The starting design was an antibody Fv modelled against a putative phage protein from Xenorhabdus bovienii.

Target sequence: MKSLTLTIQKIIDIAKFAGLHIENQEIDTNAEFIIRKDVDVLQDDGSVYTGLVVFDAEYPEEGAMPIE

Starting design: VH: QVQLLESGGKLVKPGGSLRLSCAASGFTFSDYHMIWIRQAPGKGLEWISYITADGSKKIYADSLMGRFTISRDNAKNSLYLQMNSLRTEDTAVYYCARENFSEDDPFGPSQGLGHWGQGTLVTVSS VL: DIVMTQSPLSLPVTPGEPASISCRSSQSVRKFAGYTFIEWYLQKPGQSPQLLIYLVSNRASGVPDRFSGSGSGTDFTLKISRVEAEDAGVYYCMQRDRRRYTFGGGTKVEIK

Co-folded model of the target and the binder:
């Protein structure tokens, strides 16, 4: 199964490339987020999403977010 | 049945040290993050420390000033709290607790502290 | 540091009547992936705490449906639609942020 690992710095770089202004944050820009395909996530309305998600590699217990 | 049993609480003089244990049974201990929480007599709940399932990450309340160390031995299904430089304000019942997660939603968030031990009393007094 | 402030400190109730407990945070509670990490615990006399509510409004296993949680931002509420004698004890709200936990000061519910 394939996944993509992004650092916070890479996420910032992508946002700036898309034209967004990102204020400086005192965060660990080396922190990693993982995009993973074919994940089942139970949503607030009780339905099950299946698809791409992103989650925090350091704190996976915080849950995963659908990203289509 | 999930069970958590703390032990080691006793009377200790200020400046002393004490190690608490929490014996776990009825679940795969190495799959679960574990937490220490204390309650001074007649007072509310206070979080002390957190340890990840594999023991690789440990987090402490700032108020402890580096005096306590959390650890675990997954082969023995045991959680520990080493307490040094004890003060009278450390007098409390100490609980261990297990952070729950849903096996049916493994990418979902944790679901709170669903299982607590019965507590062990630590008294710090001259 | 986030502070969780509960009110009232003491709540005498007549059996069968509703009860409402407020929990307010000193700053907006963090959301992640649509989740807000607010929990409620009950400590009955002489017992260890037990989880009632997680993620603001989800009842833990075995918790009766007379317990409900709600709220957002800085204001969170636990409601008991019809208080029973077994509901006596001290109620704590709790906020979780990346493995750090902050409890409210507690609300003592007494049955008259």
């Amino acid at each position: 199964m394939k996944s993509l690992t992004l650092t916070i710095q890479k996420i910032i770089d992508i946002a700036k490339f898309a034209g967004l202004h990102i204020e400086n944050q005192e965060i660990d820009t080396n922190a990693e987020f993982i995009i993973r395909k074919d994940v089942d996530v139970l949503q607030d309305d009780g339905s099950v999403y299946t698809g791409l998600v992103v989650f925090d590699a350091e704190y996976p217990e915080e849950g995963a977010m659908p990203i289509e | 049945q999930v069970q958590l049993l703390e032990s080691g609480g006793k009377l200790v003089k200020p400046g002393g040290s004490l190690r608490l244990s929490c014996a776990a049974s009825g679940f795969t201990f190495s799959d679960y993050h574990m937490i220490w929480i204390r309650q001074a007599p007649g007072k509310g709940l206070e979080w002390i420390s957190y340890i990840t399932a594999d023991g690789s990450k440990k987090i402490y309340a700032d108020s402890l000033m580096g005096r306590f160390t959390i650890s675990r031995d997954n082969a023995k299904n045991s959680l520990y709290l080493q307490m040094n430089s004890l003060r009278t304000e450390d007098t409390a019942v100490y609980y261990c607790a297990r952070e729950n997660f849903s096996e049916d939603d493994p990418f979902g968030p944790s679901q709170g502290l669903g299982h607590w031990g019965q507590g062990t009393l630590v008294t710090v007094s001259s | 540091d986030i502070v969780m402030t509960q009110s009232p400190l003491s709540l005498p109730v007549t059996p069968g009547e509703p009860a409402s407990i407020s929990c307010r945070s000193s700053q907006s509670v963090r959301k992640f992936a649509g989740y807000t990490f607010i929990e409620w615990y009950l400590q009955k006399p002489g017992q260890s705490p037990q989880l009632l509510i997680y993620l603001v409004s989800n009842r833990a296993s075995g918790v009766p449906d007379r317990f409900s949680g709600s709220g957002s931002g800085t204001d969170f509420t636990l409601k008991i639609s019809r208080v029973e004698a077994e509901d006596a004890g001290v109620y704590y709200c709790m906020q979780r942020d990346r493995r750090r936990y902050t409890f409210g000061g507690g609300t003592k519910v007494e049955i008259k």

Residues are numbered sequentially along each chain. All structures and binding effects described here were computed, and none was measured in an experiment.

The Fv sat over an acidic stretch of the target, including E58, E61 and E62. Light R30 and R96 formed salt bridges with target E62, light R99 with E58 and E61, and heavy K57 with E58. In CDR-H3, heavy F107 rested against target R36, V39 and F55.

In round 1, heavy F107→Y/S110→H left predicted binding about the same. The tyrosine hydrogen-bonded to target R36 and still touched V39 and F55, but lost the backbone bond to A64. Heavy H110 kept its main-chain bond to target E61. The starting design remained the current lead.

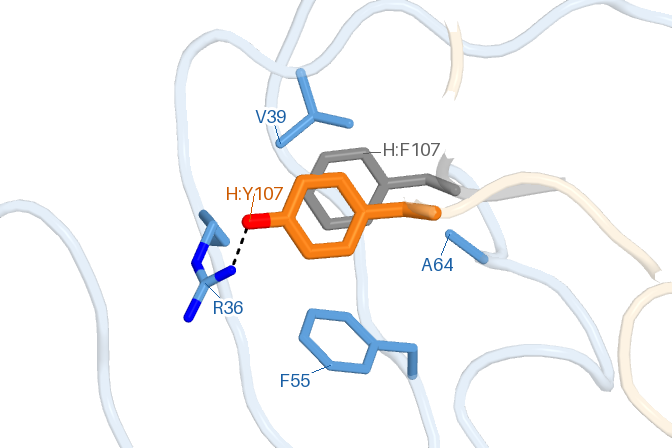
Heavy F107→Y is shown with target R36, V39, F55 and A64, with the old side chain gray, the new one orange and target residues blue. Only one of the repeated predictions is pictured each time, with dashes for its possible hydrogen bonds; a bond that most other predictions lack is treated as absent in the text.

Round 2 introduced heavy D105→G/light F32→L, which was predicted to be harmless but was not retained. Heavy 105 lost its hydrogen bond to the target L42 backbone, and light 32 its packing against target F33 and E62. Neither contact appeared essential, although new packing by heavy F101 on target P60 and E61 may have compensated.

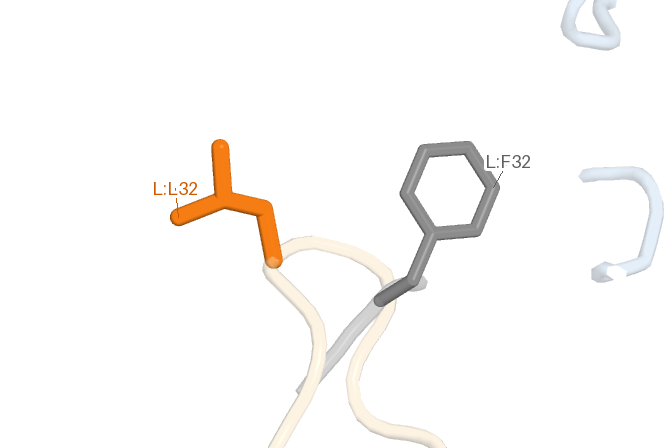
Light F32→L is shown with the old binder overlaid on the new pose and no target residue close enough to draw.

Heavy F107→Q/light G34→M, in round 3, was predicted to be tolerated, leaving the lead unchanged. The glutamine kept only the contact with target V39, while the methionine reached target M65 and P66. Added packing by the light chain may have offset the missing ring.

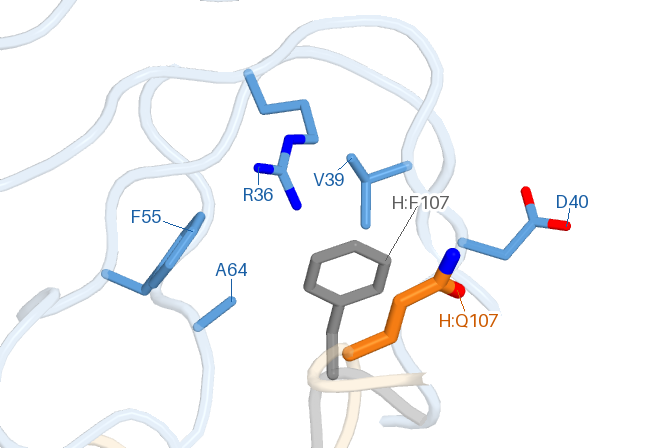
Heavy F107→Q is shown with target R36, V39, D40, F55 and A64.

With heavy Y50→V/K57→L in round 4, predicted binding was much weaker, and the pair was dropped. No reliable pose emerged. Heavy Y50 had only grazed target E61, whereas K57 had paired with E58, so the lost charge was a plausible cause.

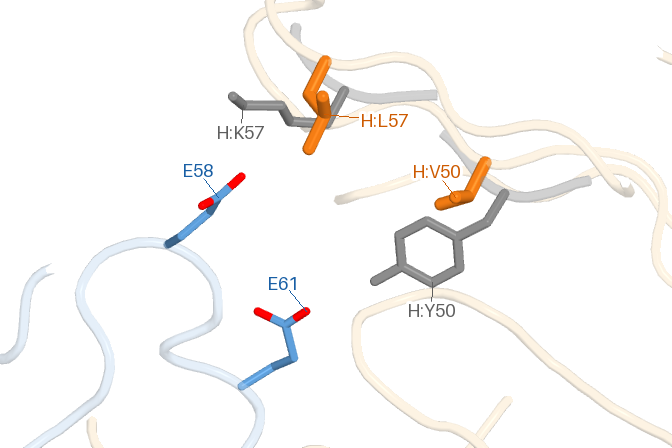
Heavy Y50→V/K57→L is shown with target E58 and E61.

Round 5, light R30→S/R98→E, was predicted to be very damaging and was rejected. The complex could not be modelled with confidence. Serine could not replace the salt bridge to target E62, and glutamate put a negative charge where arginine had lain against target Y59 and E62, probably inviting repulsion.

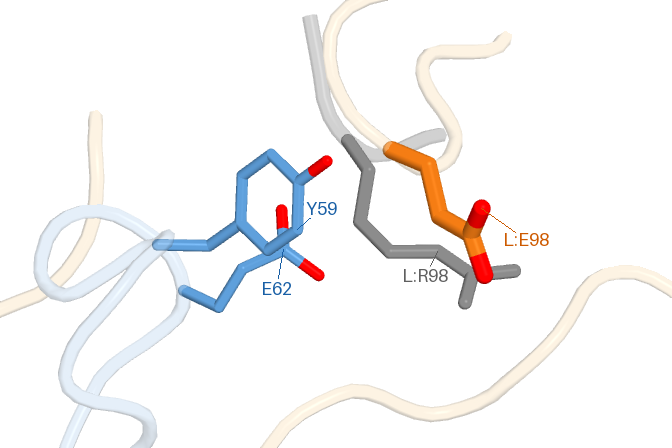
Light R98→E is overlaid on the earlier design's pose, with target Y59 and E62.

In round 6, light F32→D/R96→S was predicted to weaken binding greatly and was set aside. The pose was uncertain. The pair removed a salt bridge to target E62 and placed an acid beside that glutamate, both likely to be unfavorable.

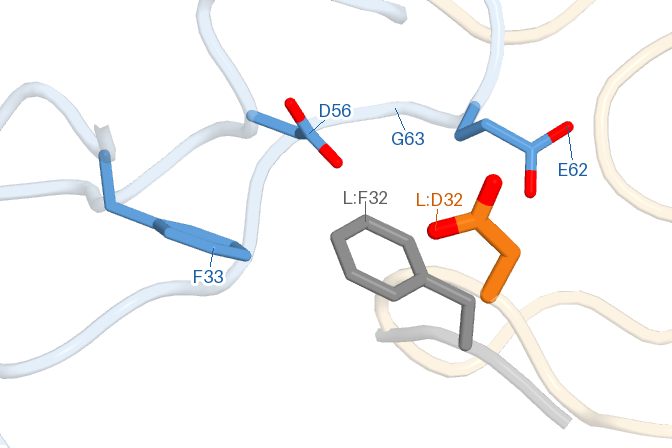
Light F32→D is overlaid on the earlier design's pose, with target F33, D56, E62 and G63.

Heavy F107→V/light R99→L followed in round 7 and was predicted to be very harmful, so the lead stood. No dependable pose was found. Light R99 had bridged target E58 and E61, bonded to the E58 backbone and lain against Y59. Since heavy 107 had already tolerated losing its ring, the arginine was the likelier loss.

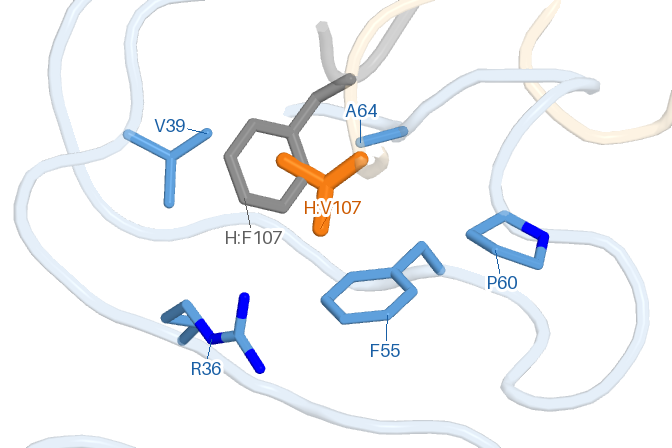
Heavy F107→V is shown with target R36, V39, F55, P60 and A64.

For heavy G108→Q/light F32→R in round 8, predicted binding was stronger, and this variant became the current lead. Where phenylalanine had packed against target F33 and E62, arginine formed salt bridges with D56 and E62, although light R96 lost its own bridge to E62. Heavy Q108, like the glycine, only brushed the target. Charge pairing offered the clearer explanation, but neither substitution was tested alone.

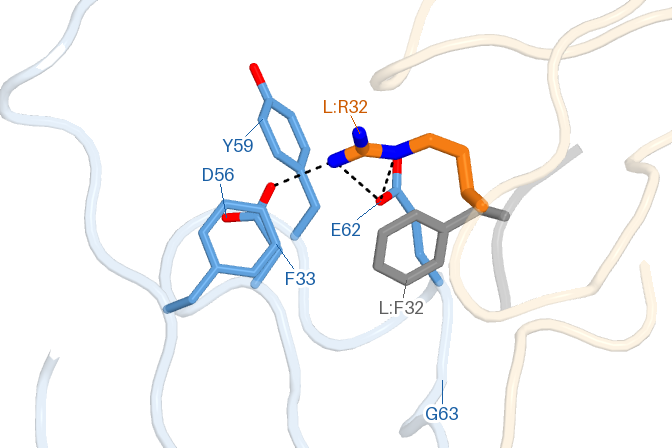
Light F32→R is shown with target F33, D56, Y59, E62 and G63.

Round 9 tested heavy F101→M/light F37→L, which was predicted to weaken binding sharply and was discarded. Heavy M101 touched target E61 but no longer P60, while light L37 still met E62. Light R32 lost its salt bridge to target E62, and light R99 its bridge to E58. The aromatic rings may have helped hold these charge pairs in place.

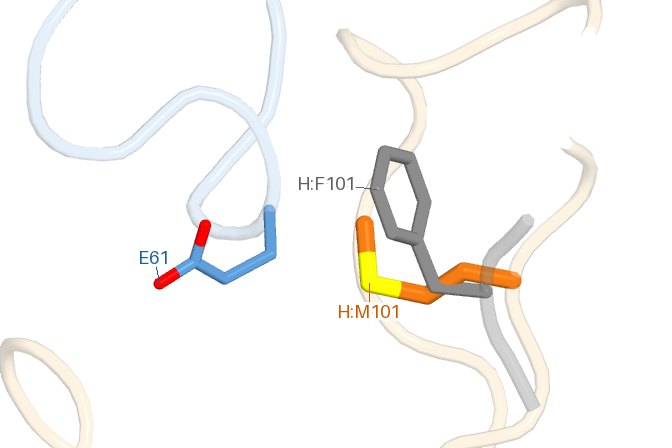
Heavy F101→M is shown with target E61 and the old binder overlaid on the new pose.

Light R32→Y/R99→I, in round 10, was predicted to be highly damaging and was not kept. The model gave no trustworthy pose. Neither uncharged replacement could reproduce the arginines' salt bridges to target D56, E58, E61 and E62.

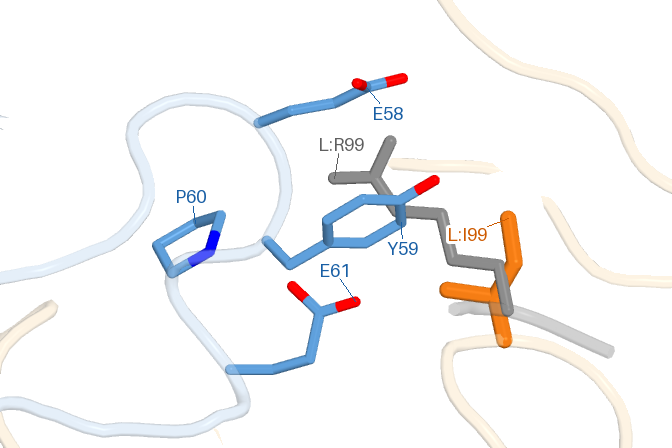
Light R99→I is shown with target E58, Y59, P60 and E61.

In round 11, heavy F101→W/light F37→W was predicted to be advantageous and became the current lead. Heavy W101 kept the packing on target P60 and E61, and light W37 that on E62. Heavy H33 gained a hydrogen bond and packing with target E61, and heavy F107 recovered its backbone bond to target A64. Together with round 9, this suggested that broad rings suited at least one of these positions.

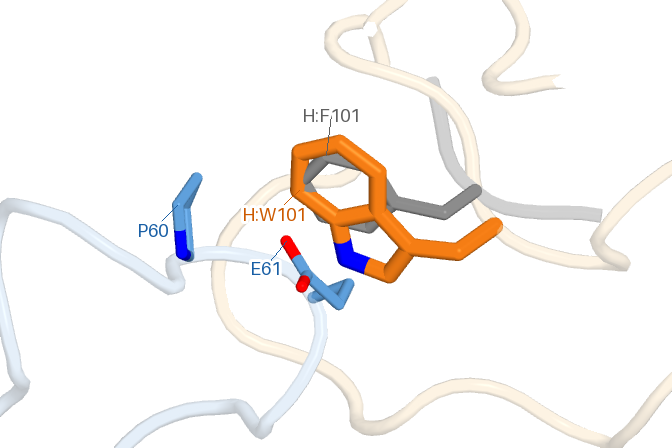
Heavy F101→W is shown with target P60 and E61.

After heavy S110→R/light R99→K in round 12, predicted binding was far weaker, and the pair was rejected. The pose was unresolved. Lysine kept the charge but lacked the flat, multiply hydrogen-bonding group with which light R99 had engaged target E58 and E61. Alternatively, arginine at heavy 110 may have disturbed the backbone bond to E61, though histidine had been accommodated there.

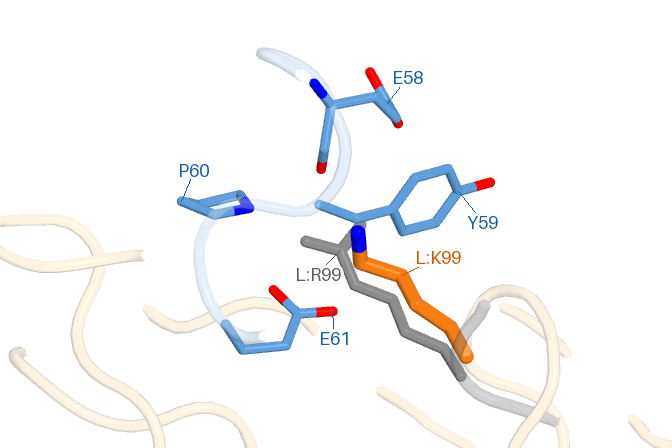
Light R99→K is overlaid on the earlier design's pose, with target E58, Y59, P60 and E61.

Round 13 applied heavy Q108→G/light R32→F, which was predicted to be very harmful and was not adopted. Heavy Q108 had by then gained a hydrogen bond to the target D40 backbone, which glycine lost. Light F32 again packed against target F33 and E62, without the salt bridges to D56 and E62. This reversal of round 8 supported the value of that pair.

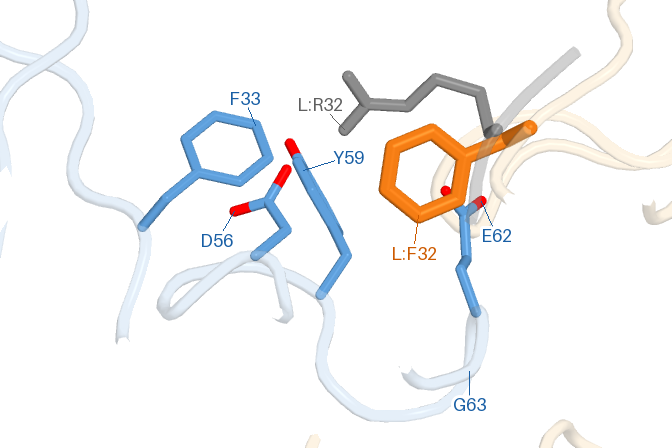
Light R32→F is shown with target F33, D56, Y59, E62 and G63.

Heavy P106→R/F107→Y, in round 14, was predicted to strengthen binding and became the current lead. The tyrosine added a hydrogen bond to target R36, this time keeping the packing on R36, V39, F55 and A64 and the backbone bond to A64. Heavy R106 replaced a barely engaged proline and lay near the like charge of target R36, so its contacts did not explain the gain. Tyrosine had brought no advantage in round 1, leaving the credit uncertain.

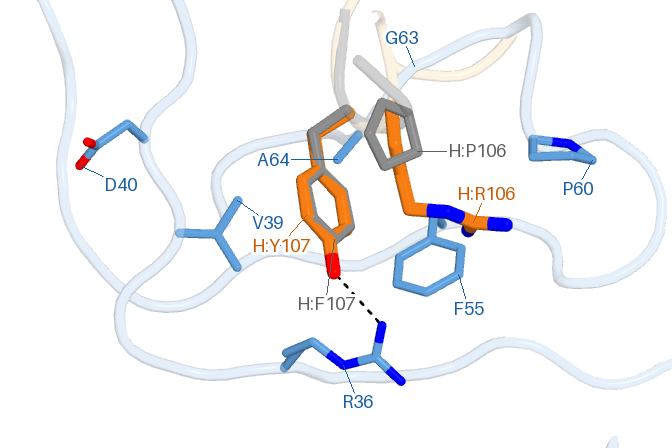
Heavy P106→R/F107→Y is shown with target R36, V39, D40, F55, P60, G63 and A64.

In round 15, heavy Y107→E/P109→E was predicted to weaken binding severely and was dropped. Heavy E107 formed a salt bridge with target R36 but lost F55 and A64, and heavy H33 lost target E61. Heavy E109, like the proline, made only marginal contact near target E61 and E62. Added negative charge beside these acids may have outweighed the new bridge.

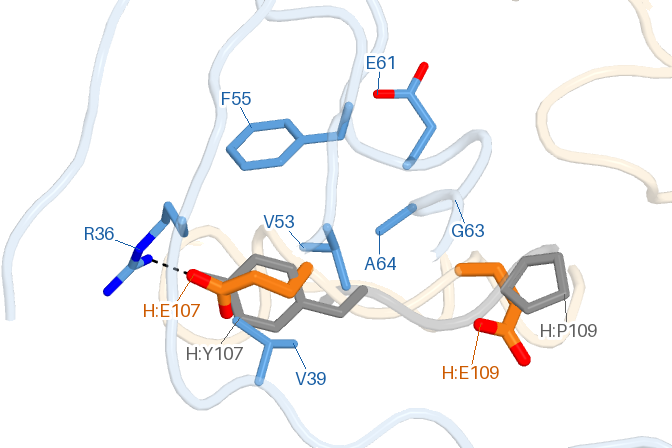
Heavy Y107→E/P109→E is shown with target R36, V39, V53, F55, E61, G63 and A64.

Round 16, heavy S110→F/light R32→Q, made predicted binding much weaker, and the lead was kept. The phenylalanine preserved the backbone bond to target E61 and added packing there. The glutamine still touched target E62 but could not form salt bridges with it or D56. Heavy H33 and Q108 also lost hydrogen bonds to the target, suggesting a wider shift.

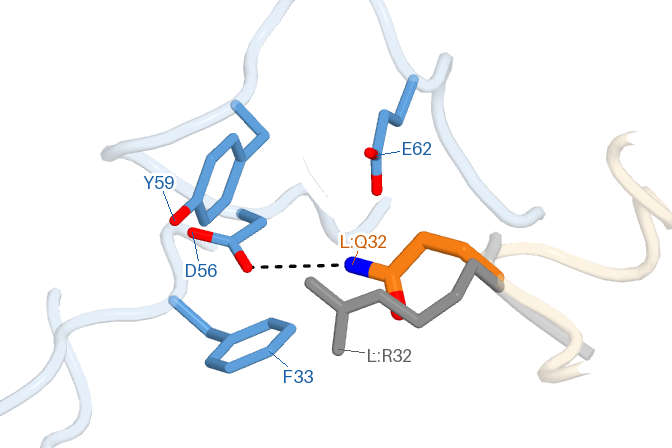
Light R32→Q is shown with target F33, D56, Y59 and E62.

Heavy R106→D/light R32→K, in round 17, was predicted to be harmful and was not retained. Lysine kept the salt bridge to target E62 but not to D56, perhaps because it was shorter than arginine. Heavy D106 made no stable contact, despite removing the like charge near target R36.

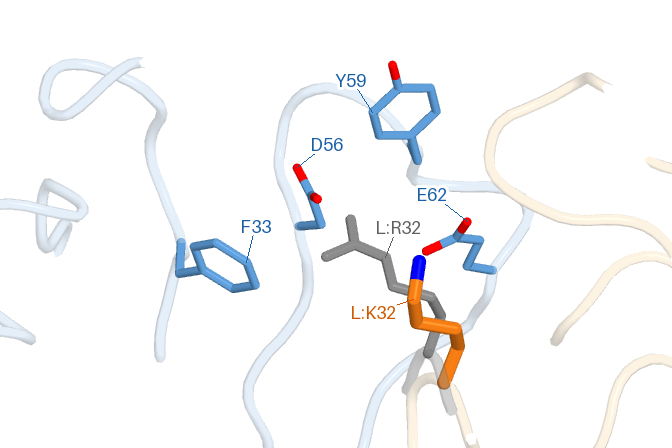
Light R32→K is shown with target F33, D56, Y59 and E62.

The best design was the lead from round 14, carrying heavy F101→W/P106→R/F107→Y/G108→Q and light F32→R/F37→W. Its interface was modelled with confidence, and its predicted binding was far stronger than that of the starting design.

Final design: VH: QVQLLESGGKLVKPGGSLRLSCAASGFTFSDYHMIWIRQAPGKGLEWISYITADGSKKIYADSLMGRFTISRDNAKNSLYLQMNSLRTEDTAVYYCARENWSEDDRYQPSQGLGHWGQGTLVTVSS VL: DIVMTQSPLSLPVTPGEPASISCRSSQSVRKRAGYTWIEWYLQKPGQSPQLLIYLVSNRASGVPDRFSGSGSGTDFTLKISRVEAEDAGVYYCMQRDRRRYTFGGGTKVEIK

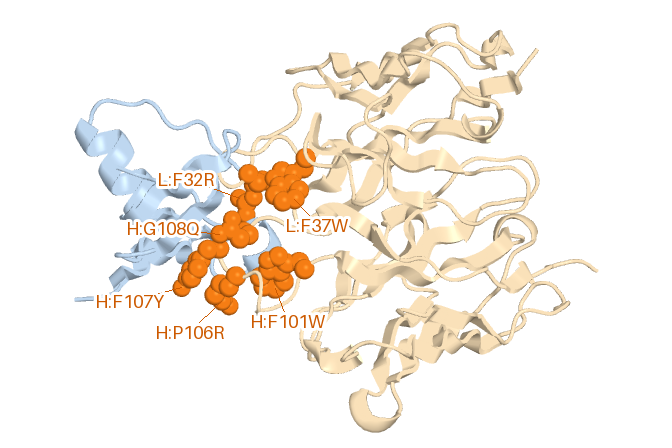
The whole final complex is shown with the target pale blue, the binder pale orange and side chains that differ from the start as orange spheres.

Although paired substitutions left individual contributions uncertain, the predictions favored positive charge facing the target's acids: arginine at light 32 for D56 and E62, arginine at light 99 for E58 and E61, and lysine at heavy 57 for E58. They favored tryptophan at heavy 101 and light 37 against target P60, E61 and E62, tyrosine at heavy 107 on target R36, V39, F55 and A64, and glutamine at heavy 108, which bonded to the backbone of target D40 and L42 in the final model. They disfavored pairs that added acids near target E61 and E62, shrank the rings at heavy 101 and light 37, or replaced arginine at light 32 or 99, even with lysine.